The starting design was a 126-residue nanobody set against a short helix and the adjoining loop of its target, a reactive intermediate/imine deaminase from Bacteroidales.

Target sequence: MKQKVIANNAPAEIGAYSNAIKVGNFVFVSGQLPVNPETGEMPRGLQAQTLQVIENVRRILADAGATLDDVVKTTVLLNEMFQFSEVNEIYAREFTAPYPARTSFAVQELPRQALVSLDVVAVIDHDE

Starting nanobody: EVQLLESGGGLVQAGDSLRLSCAASGRTSSIILVGWFRQAPGKEREFVAAISQRSGNTYYADSVKGRFTISRDNAKNTVYLQMNSLKPEDTAIYYCAAATGRNVYDAKAPDQYNYWGQGTQVTVSS

This is the structural model for those sequences.
């Protein structure tokens, strides 16, 4: 049975999707935009957007009882592949080994002209 | 083959502005990214700025953000670097570079660029 994760401090959902769905021990997080949930604005620049999108995922995972260490799969969407190395440097600091399985690719356009988007799958397999 | 020709370098005083041009010729339709790098004596080439030919997205080194602006004129196959509020530490040979391959994943790394101009000297005096 799928359950919607109620995200207290994530950006508001727009449209027919949930920020996260929990099914058993699995948490599926929708693609996050680098929108600051307090201001509703995107920070300028790739480094700031990468930090913001990872923080948005972290907050949603926390509402599901998970951390970035529980992440097993990521999808990193880029505005251009030229951005990959800079995004990867930040990613490598924010995630820990063993790193999640990852798919990365560039797309024609992300919503609101975002430079980066991130979705994840986490598995909660620990005592509370 | 792509050829790149820089112009607009010179001697200026701190606080002045200067505009560099990079004119591309040859197979210019194959260019996907144009960058500016600089090299001071005894130092490695460092990234300054780049512009994507597909999207117009711009990339800047932290040391030049807010002072330098990269732009393009596709009709002239020319990329510009507007350098404002110049400082003595901006003194360097400035190189234009182009990437034509599809497997470019770092706009700031010089090894991603396969064509280079001869360079133009910029000297900023105190």
């Amino acid at each position: 049975m799928k359950q919607k994760v109620i995200a207290n401090n994530a950006p508001a959902e727009i449209g027919a999707y949930s920020n996260a769905i929990k099914v058993g021990n699995f948490v599926f997080v929708s693609g996050q935009l680098p929108v600051n949930p307090e201001t509703g604005e995107m920070p300028r620049g790739l480094q700031a957007q990468t930090l913001q999108v990872i923080e948005n995922v972290r907050r949603i995972l926390a509402d599901a009882g998970a951390t970035l260490d529980d992440v097993v799969k990521t999808t990193v969407l880029l505005n251009e592949m030229f951005q990959f190395s800079e995004v990867n440097e930040i990613y490598a600091r924010e995630f820990t080994a063993p790193y999640p399985a990852r798919t990365s690719f560039a797309v024609q356009e992300l919503p609101r002209q975002a430079l980066v988007s991130l979705d994840v799958v986490a598995v909660i397999d620990h005592d509370e | 083959e792509v050829q790149l020709l820089e112009s607009g370098g010179g001697l200026v005083q701190a606080g002045d502005s200067l505009r560099l041009s990079c004119a591309a010729s040859g197979r210019t339709s194959s260019i996907i990214l144009v960058g500016w790098f600089r090299q001071a004596p005894g130092k490695e080439r460092e990234f300054v700025a780049a512009i994507s030919q597909r999207s117009g997205n711009t990339y800047y080194a932290d040391s030049v953000k807010g002072r330098f602006t990269i732009s393009r004129d596709n009709a002239k196959n020319t990329v510009y670097l507007q350098m404002n509020s110049l400082k003595p530490e901006d003194t360097a040979i400035y190189y234009c570079a182009a990437a034509t391959g599809r497997n470019v994943y770092d706009a700031k790394a010089p090894d991603q660029y396969n064509y280079w101009g001869q360079g133009t000297q910029v000297t900023v005096s105190s």

Residues are numbered sequentially along each chain, not by an antibody scheme. The nanobody's CDR2 loop gathered around target Glu80, with hydrogen bonds from Ser52, Ser55, Asn57 and Tyr59 and a salt bridge from Arg54. Target Phe82, on the helix, lay against binder Ile32, Leu33, Ser52 and Val104. CDR3 followed that helix, forming backbone hydrogen bonds through Tyr105 and Ala107, while its Lys108 paired with target Glu86.

All structures and binding outcomes here are computational estimates, and none has been measured. Each mutant was made from the best design so far, called the template, and compared with it.

## Mutant 1: S52A+Y59R

Binder Ser52 and Tyr59 both hydrogen-bonded to target Glu80, and they touched target Phe82 and Gln83, respectively. Changing them to alanine and arginine was predicted to be harmful. No reliable pose emerged, but the loss of both hydroxyls may have left the carboxylate short of partners.

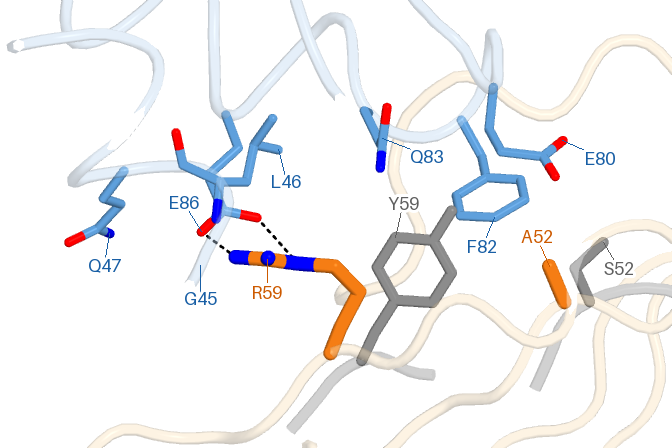
S52A and Y59R near target Glu80, Phe82 and Gln83, with old side chains in gray, new ones in orange and target residues in blue. In every panel, a dashed line is a polar contact in that particular model; the text counts only contacts that most of the models share.

## Mutant 2: S52N+D106N

Asparagine replaced both Ser52, beside target Glu80, and Asp106, which rested on target Ser85. Predicted affinity decreased, and the placement of the binder was uncertain. Asparagine can donate hydrogen bonds, but its longer reach may not have suited the space that serine filled.

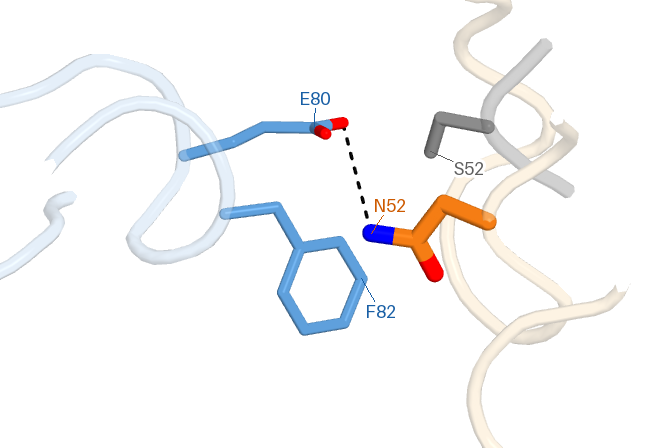
S52N beside target Glu80 and Phe82.

## Mutant 3: S52T+Y59F

Ser52 and Tyr59, both donors to target Glu80, became threonine and phenylalanine. The predicted effect was strongly negative. There was no trustworthy pose to inspect, though an extra methyl could have crowded position 52 just as position 59 lost its hydroxyl.

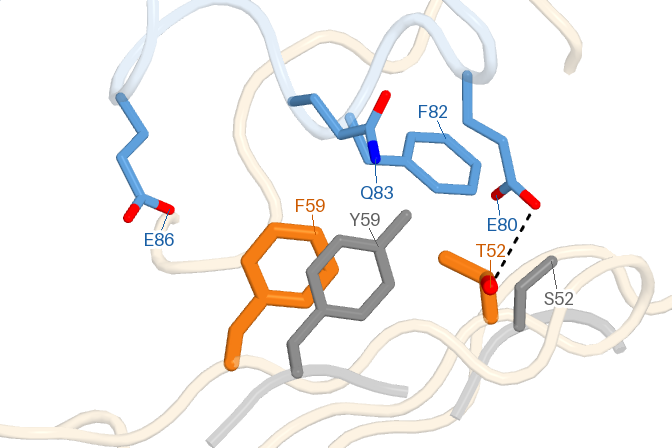
S52T and Y59F with target Glu80, Phe82, Gln83 and Glu86.

## Mutant 4: S52K+D106L

Lysine took the place of Ser52, next to target Glu80 and Phe82, and leucine that of Asp106, against target Ser85. Predicted affinity fell sharply, with no convincing pose. A positive charge near glutamate sounds attractive, but lysine may have been too long for so close a contact.

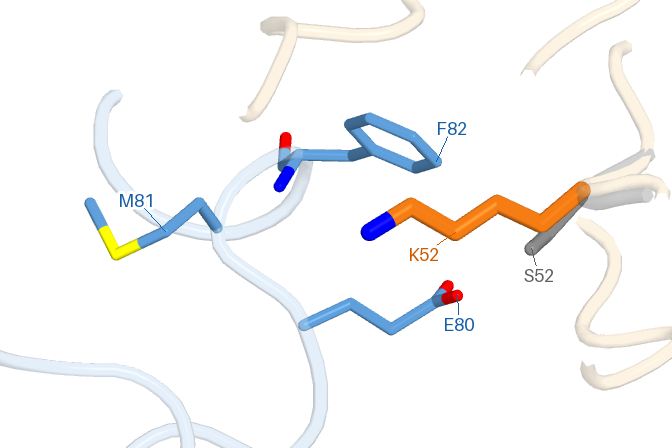
S52K laid onto the template's pose, near target Glu80, Met81 and Phe82.

## Mutant 5: I32A+Y59R

This mutant shortened Ile32, which touched target Phe82, and put arginine in place of Tyr59, a partner of target Glu80 and Gln83. The pair was predicted to be harmful. The new contacts could not be established, but both substitutions plausibly removed useful packing surface.

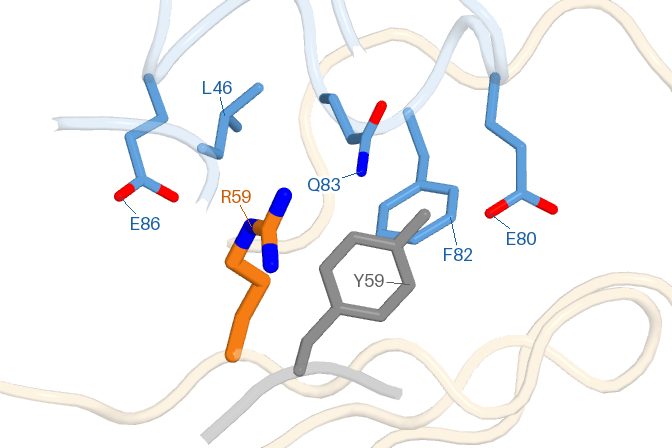
Y59R among target Leu46, Glu80, Phe82, Gln83 and Glu86.

## Mutant 6: I32T+Y105L

Ile32, against target Phe82, became threonine. Tyr105, which lay on target Phe84 and bonded through its backbone to Phe84 and Ser85, became leucine. The predicted effect was negative and the pose doubtful. Leucine retains those backbone groups, so poorer side-chain packing at either site is a reasonable guess.

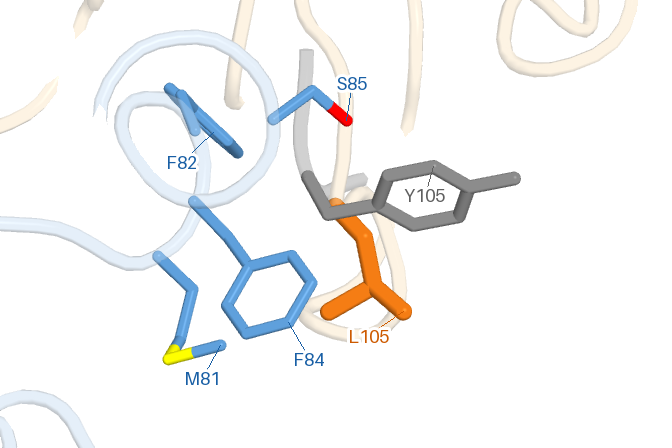
Y105L beside target Met81, Phe82, Phe84 and Ser85.

## Mutant 7: S52T+Y59E

Threonine and glutamate replaced Ser52 and Tyr59, whose hydroxyls bonded to target Glu80. A large decrease in predicted affinity followed, leaving no dependable pose. The new carboxylate may have repelled Glu80, although mutant 3 shared S52T and fared similarly without that charge.

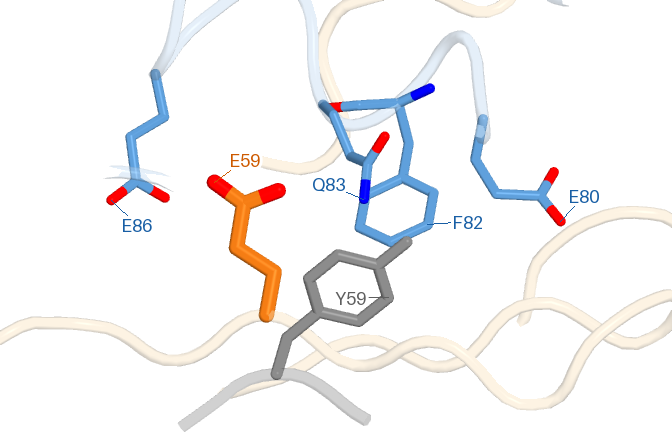
Y59E near target Glu80, Phe82, Gln83 and Glu86.

## Mutant 8: R54Y+D106S

Binder Arg54 formed a salt bridge with target Glu80 and bonded to the backbone of target Asn79, while binder Asp106 touched target Ser85. Substituting tyrosine and serine was predicted to be harmful. The pose was unresolved, but removing the positive charge beside Glu80 probably contributed.

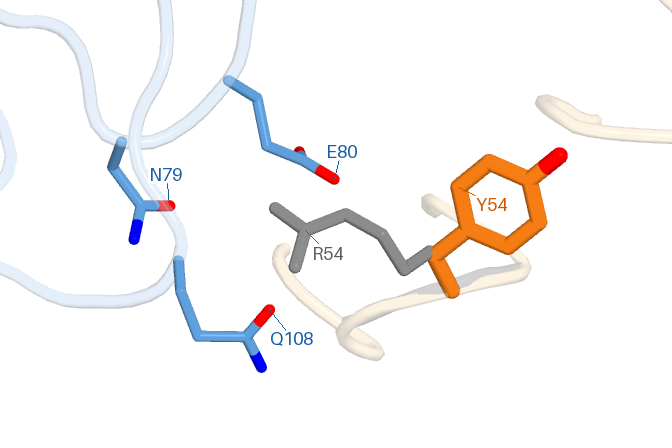
R54Y laid onto the template's pose, with target Asn79, Glu80 and Gln108.

## Mutant 9: S52P+S55N

Ser52 and Ser55, each hydrogen-bonded to target Glu80, became proline and asparagine. Predicted affinity dropped steeply, and the binder could not be placed with confidence. Proline has no hydrogen-bond donor and restricts the backbone, so it may have distorted CDR2.

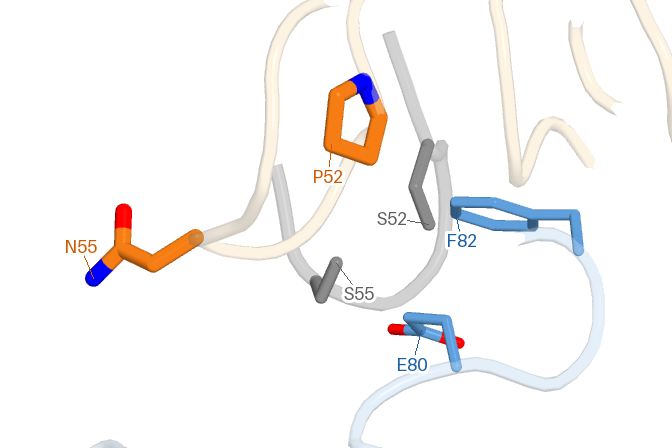
S52P and S55N next to target Glu80 and Phe82.

## Mutant 10: S52G+Y105S

Glycine replaced Ser52, a partner of target Glu80, and serine replaced Tyr105, which leaned on target Phe84. The predicted effect was negative. No clear pose was available, though giving up a hydroxyl and an aromatic ring presumably thinned the interface in both loops.

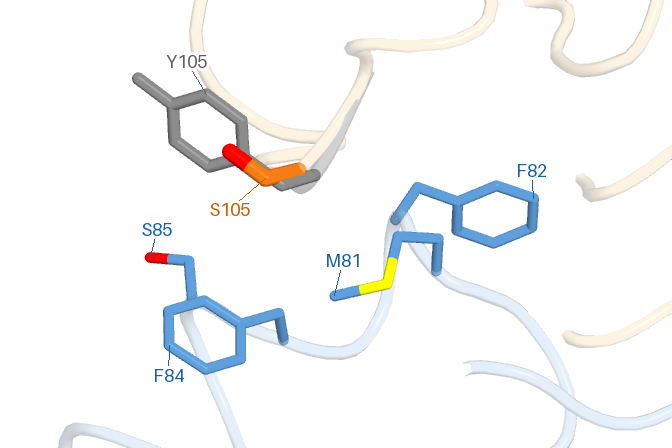
Y105S with target Met81, Phe82, Phe84 and Ser85.

## Mutant 11: S55T+V104T

Threonine went in at both Ser55, bonded to target Glu80, and Val104, against target Phe82. The pair was predicted to be harmless but brought no real gain, so the starting design remained the template.

Thr55 kept the hydrogen bond and added packing against Glu80, and Thr104 still met Phe82, as suits a residue shaped like valine. Binder Arg54 lost its salt bridge, so small gains and losses may have cancelled.

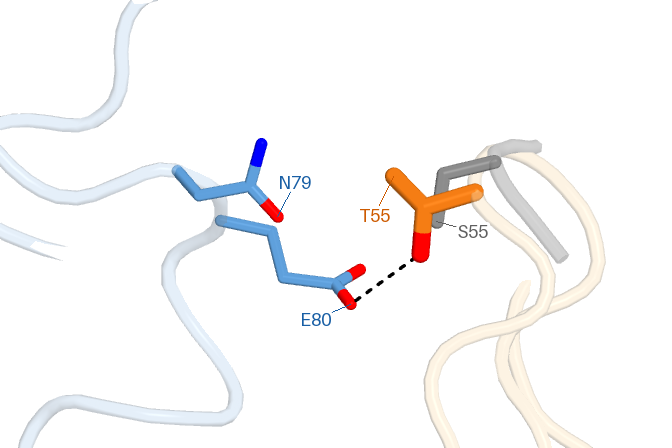
S55T beside target Asn79 and Glu80.

## Mutant 12: Y59T+D106R

Tyr59, which contacted target Glu80 and Gln83, became threonine, and Asp106, on target Ser85, became arginine. Predicted affinity decreased, with the pose left in doubt. Threonine's hydroxyl probably could not reach as far as tyrosine's, though the charge reversal may also have mattered.

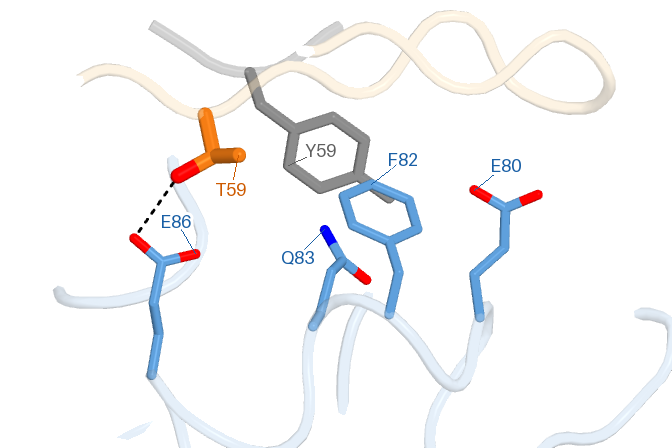
Y59T near target Glu80, Phe82, Gln83 and Glu86.

## Mutant 13: S55T+A107F

Ser55, a donor to target Glu80, became threonine. Ala107, whose contact was a backbone hydrogen bond with target Phe82, became phenylalanine. Predicted affinity increased greatly, and this mutant became the template.

Phe107 preserved the backbone bond and packed against target Leu46, Phe82, Gln83 and Glu86, while Thr55 both bonded to and pressed against Glu80. Binder Arg54 gained a bond to the backbone of target Gln108, and binder Tyr59 gained one to Gln83, along with packing on Phe82. In exchange, binder Ile32 and Ser52 eased off Phe82, and Tyr105 off target Phe84.

The new ring probably covered surface that alanine could not reach. S55T had brought no gain in mutant 11, which points toward A107F, although neither was tested alone.

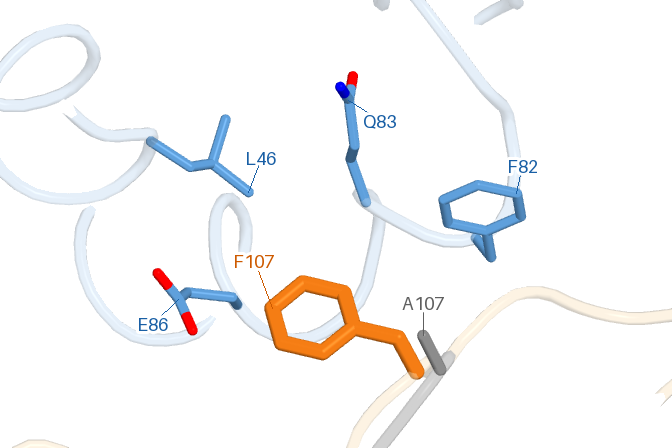
A107F among target Leu46, Phe82, Gln83 and Glu86.

## Mutant 14: I32L+N57E

Ile32, now only grazing target Phe82, became leucine. Asn57, which hydrogen-bonded to target Asn79 and Glu80 and touched target Leu115, became glutamate. The predicted effect was positive, and both substitutions joined the template.

Leu32 remained at the edge of Phe82, and Glu57 kept only the Leu115 contact. Binder Tyr59 lost its bond to Glu80, Thr55 its packing there, and Phe107 its contact with target Leu46. These changes do not explain the improvement.

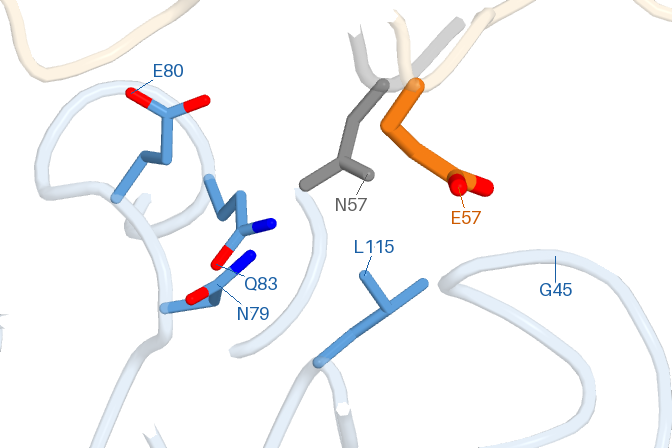
N57E with target Gly45, Asn79, Glu80, Gln83 and Leu115.

## Mutant 15: R54A+Y59S

In the new template, Arg54 held target Glu80 and the backbones of Asn79 and Gln108, while binder Tyr59 lay against target Leu46, Phe82 and Gln83. Trimming them to alanine and serine was predicted to be very harmful. No credible pose remained, perhaps because a salt bridge and a broad aromatic contact vanished together.

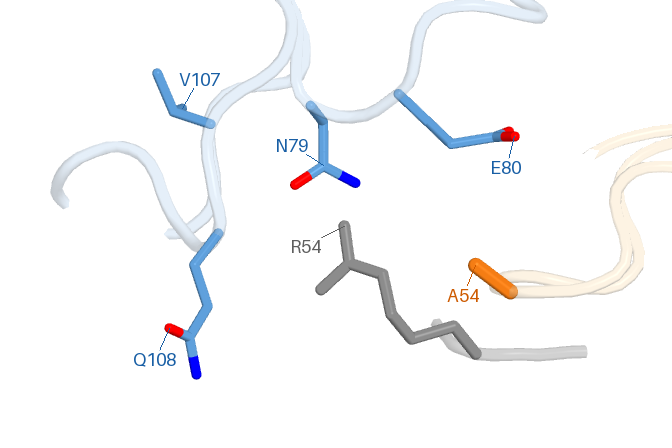
R54A near target Asn79, Glu80, Val107 and Gln108.

## Mutant 16: S52H+T55H

Histidines replaced Ser52 and Thr55, both hydrogen-bonded to target Glu80. The predicted effect was strongly negative, and the pose unreliable. The rings were probably too bulky to approach the carboxylate as the small hydroxyl side chains had.

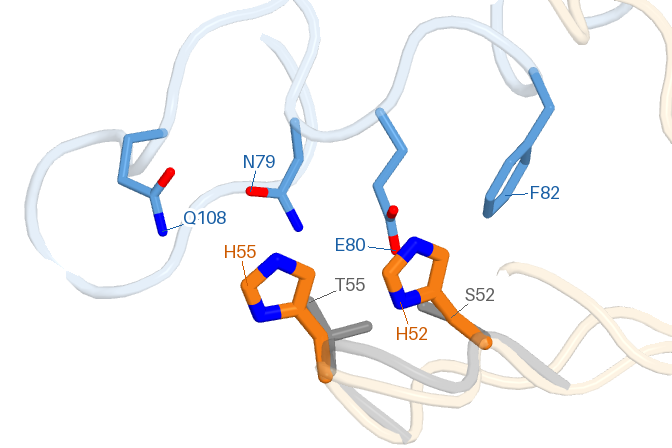
S52H and T55H laid onto the template's pose, with target Asn79, Glu80, Phe82 and Gln108.

## Mutant 17: Y59I+D106G

Tyr59, spanning target Leu46, Phe82 and Gln83, became isoleucine, and Asp106, on target Ser85, became glycine. Predicted affinity decreased greatly.

Ile59 reached only Phe82, and Gly106 scarcely met the target. Binder Phe107 lost its backbone bond to Phe82 and its packing on Gln83, and binder Lys108 lost a salt bridge with target Glu89. A shorter side chain at 59 and a more flexible CDR3 may both have loosened the fit along the helix.

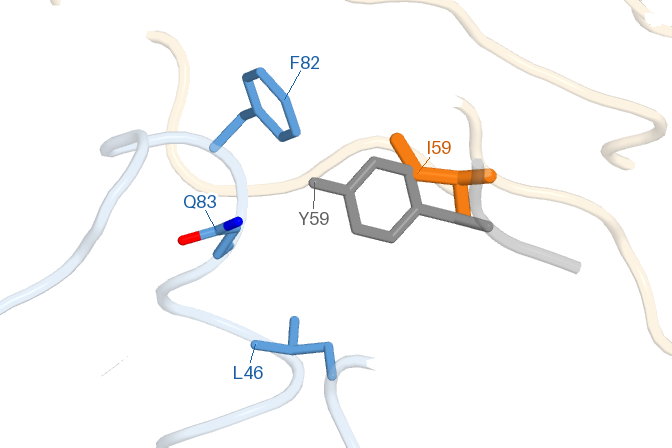
Y59I beside target Leu46, Phe82 and Gln83.

## What this target wants

The best design was mutant 14, carrying I32L+S55T+N57E+A107F. Its predicted binding was far better than that of the start, and its interface was modelled with moderate confidence.

Final nanobody: EVQLLESGGGLVQAGDSLRLSCAASGRTSSILLVGWFRQAPGKEREFVAAISQRTGETYYADSVKGRFTISRDNAKNTVYLQMNSLKPEDTAIYYCAAATGRNVYDFKAPDQYNYWGQGTQVTVSS

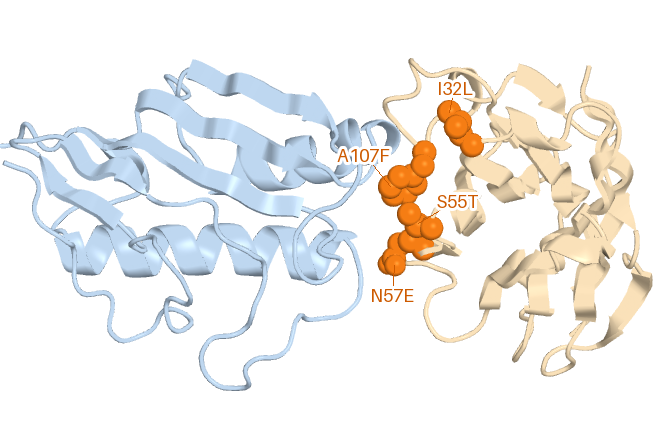
The whole final complex, with the target in pale blue, the binder in pale orange and side chains that differ from the start as orange spheres.

Around target Glu80, the predictions favor small hydroxyl donors backed by a positive charge: serine at binder position 52, serine or threonine at 55, and arginine at 54. Around target Phe82 and Gln83, they favor aromatic packing from binder Tyr59 and Phe107, with Leu33 and Val104 also covering Phe82; threonine appeared tolerable at 104. Along the helix, the favored design kept the backbone bonds of CDR3 positions 104, 105 and 107, Asp106 against target Ser85, and Lys108 paired with target Glu86 and Glu89. Binder Leu32 and Glu57 were favored together, for unclear reasons.

The predictions argue against bulky residues or proline at 52, and against giving up the charge at 54 or the tyrosine at 59. Every mutant that altered binder position 52, 54, 59, 105 or 106 fared worse, though the paired substitutions leave individual blame uncertain. Overall, they favor preserving the polar cradle around Glu80 while adding aromatic surface against the helix.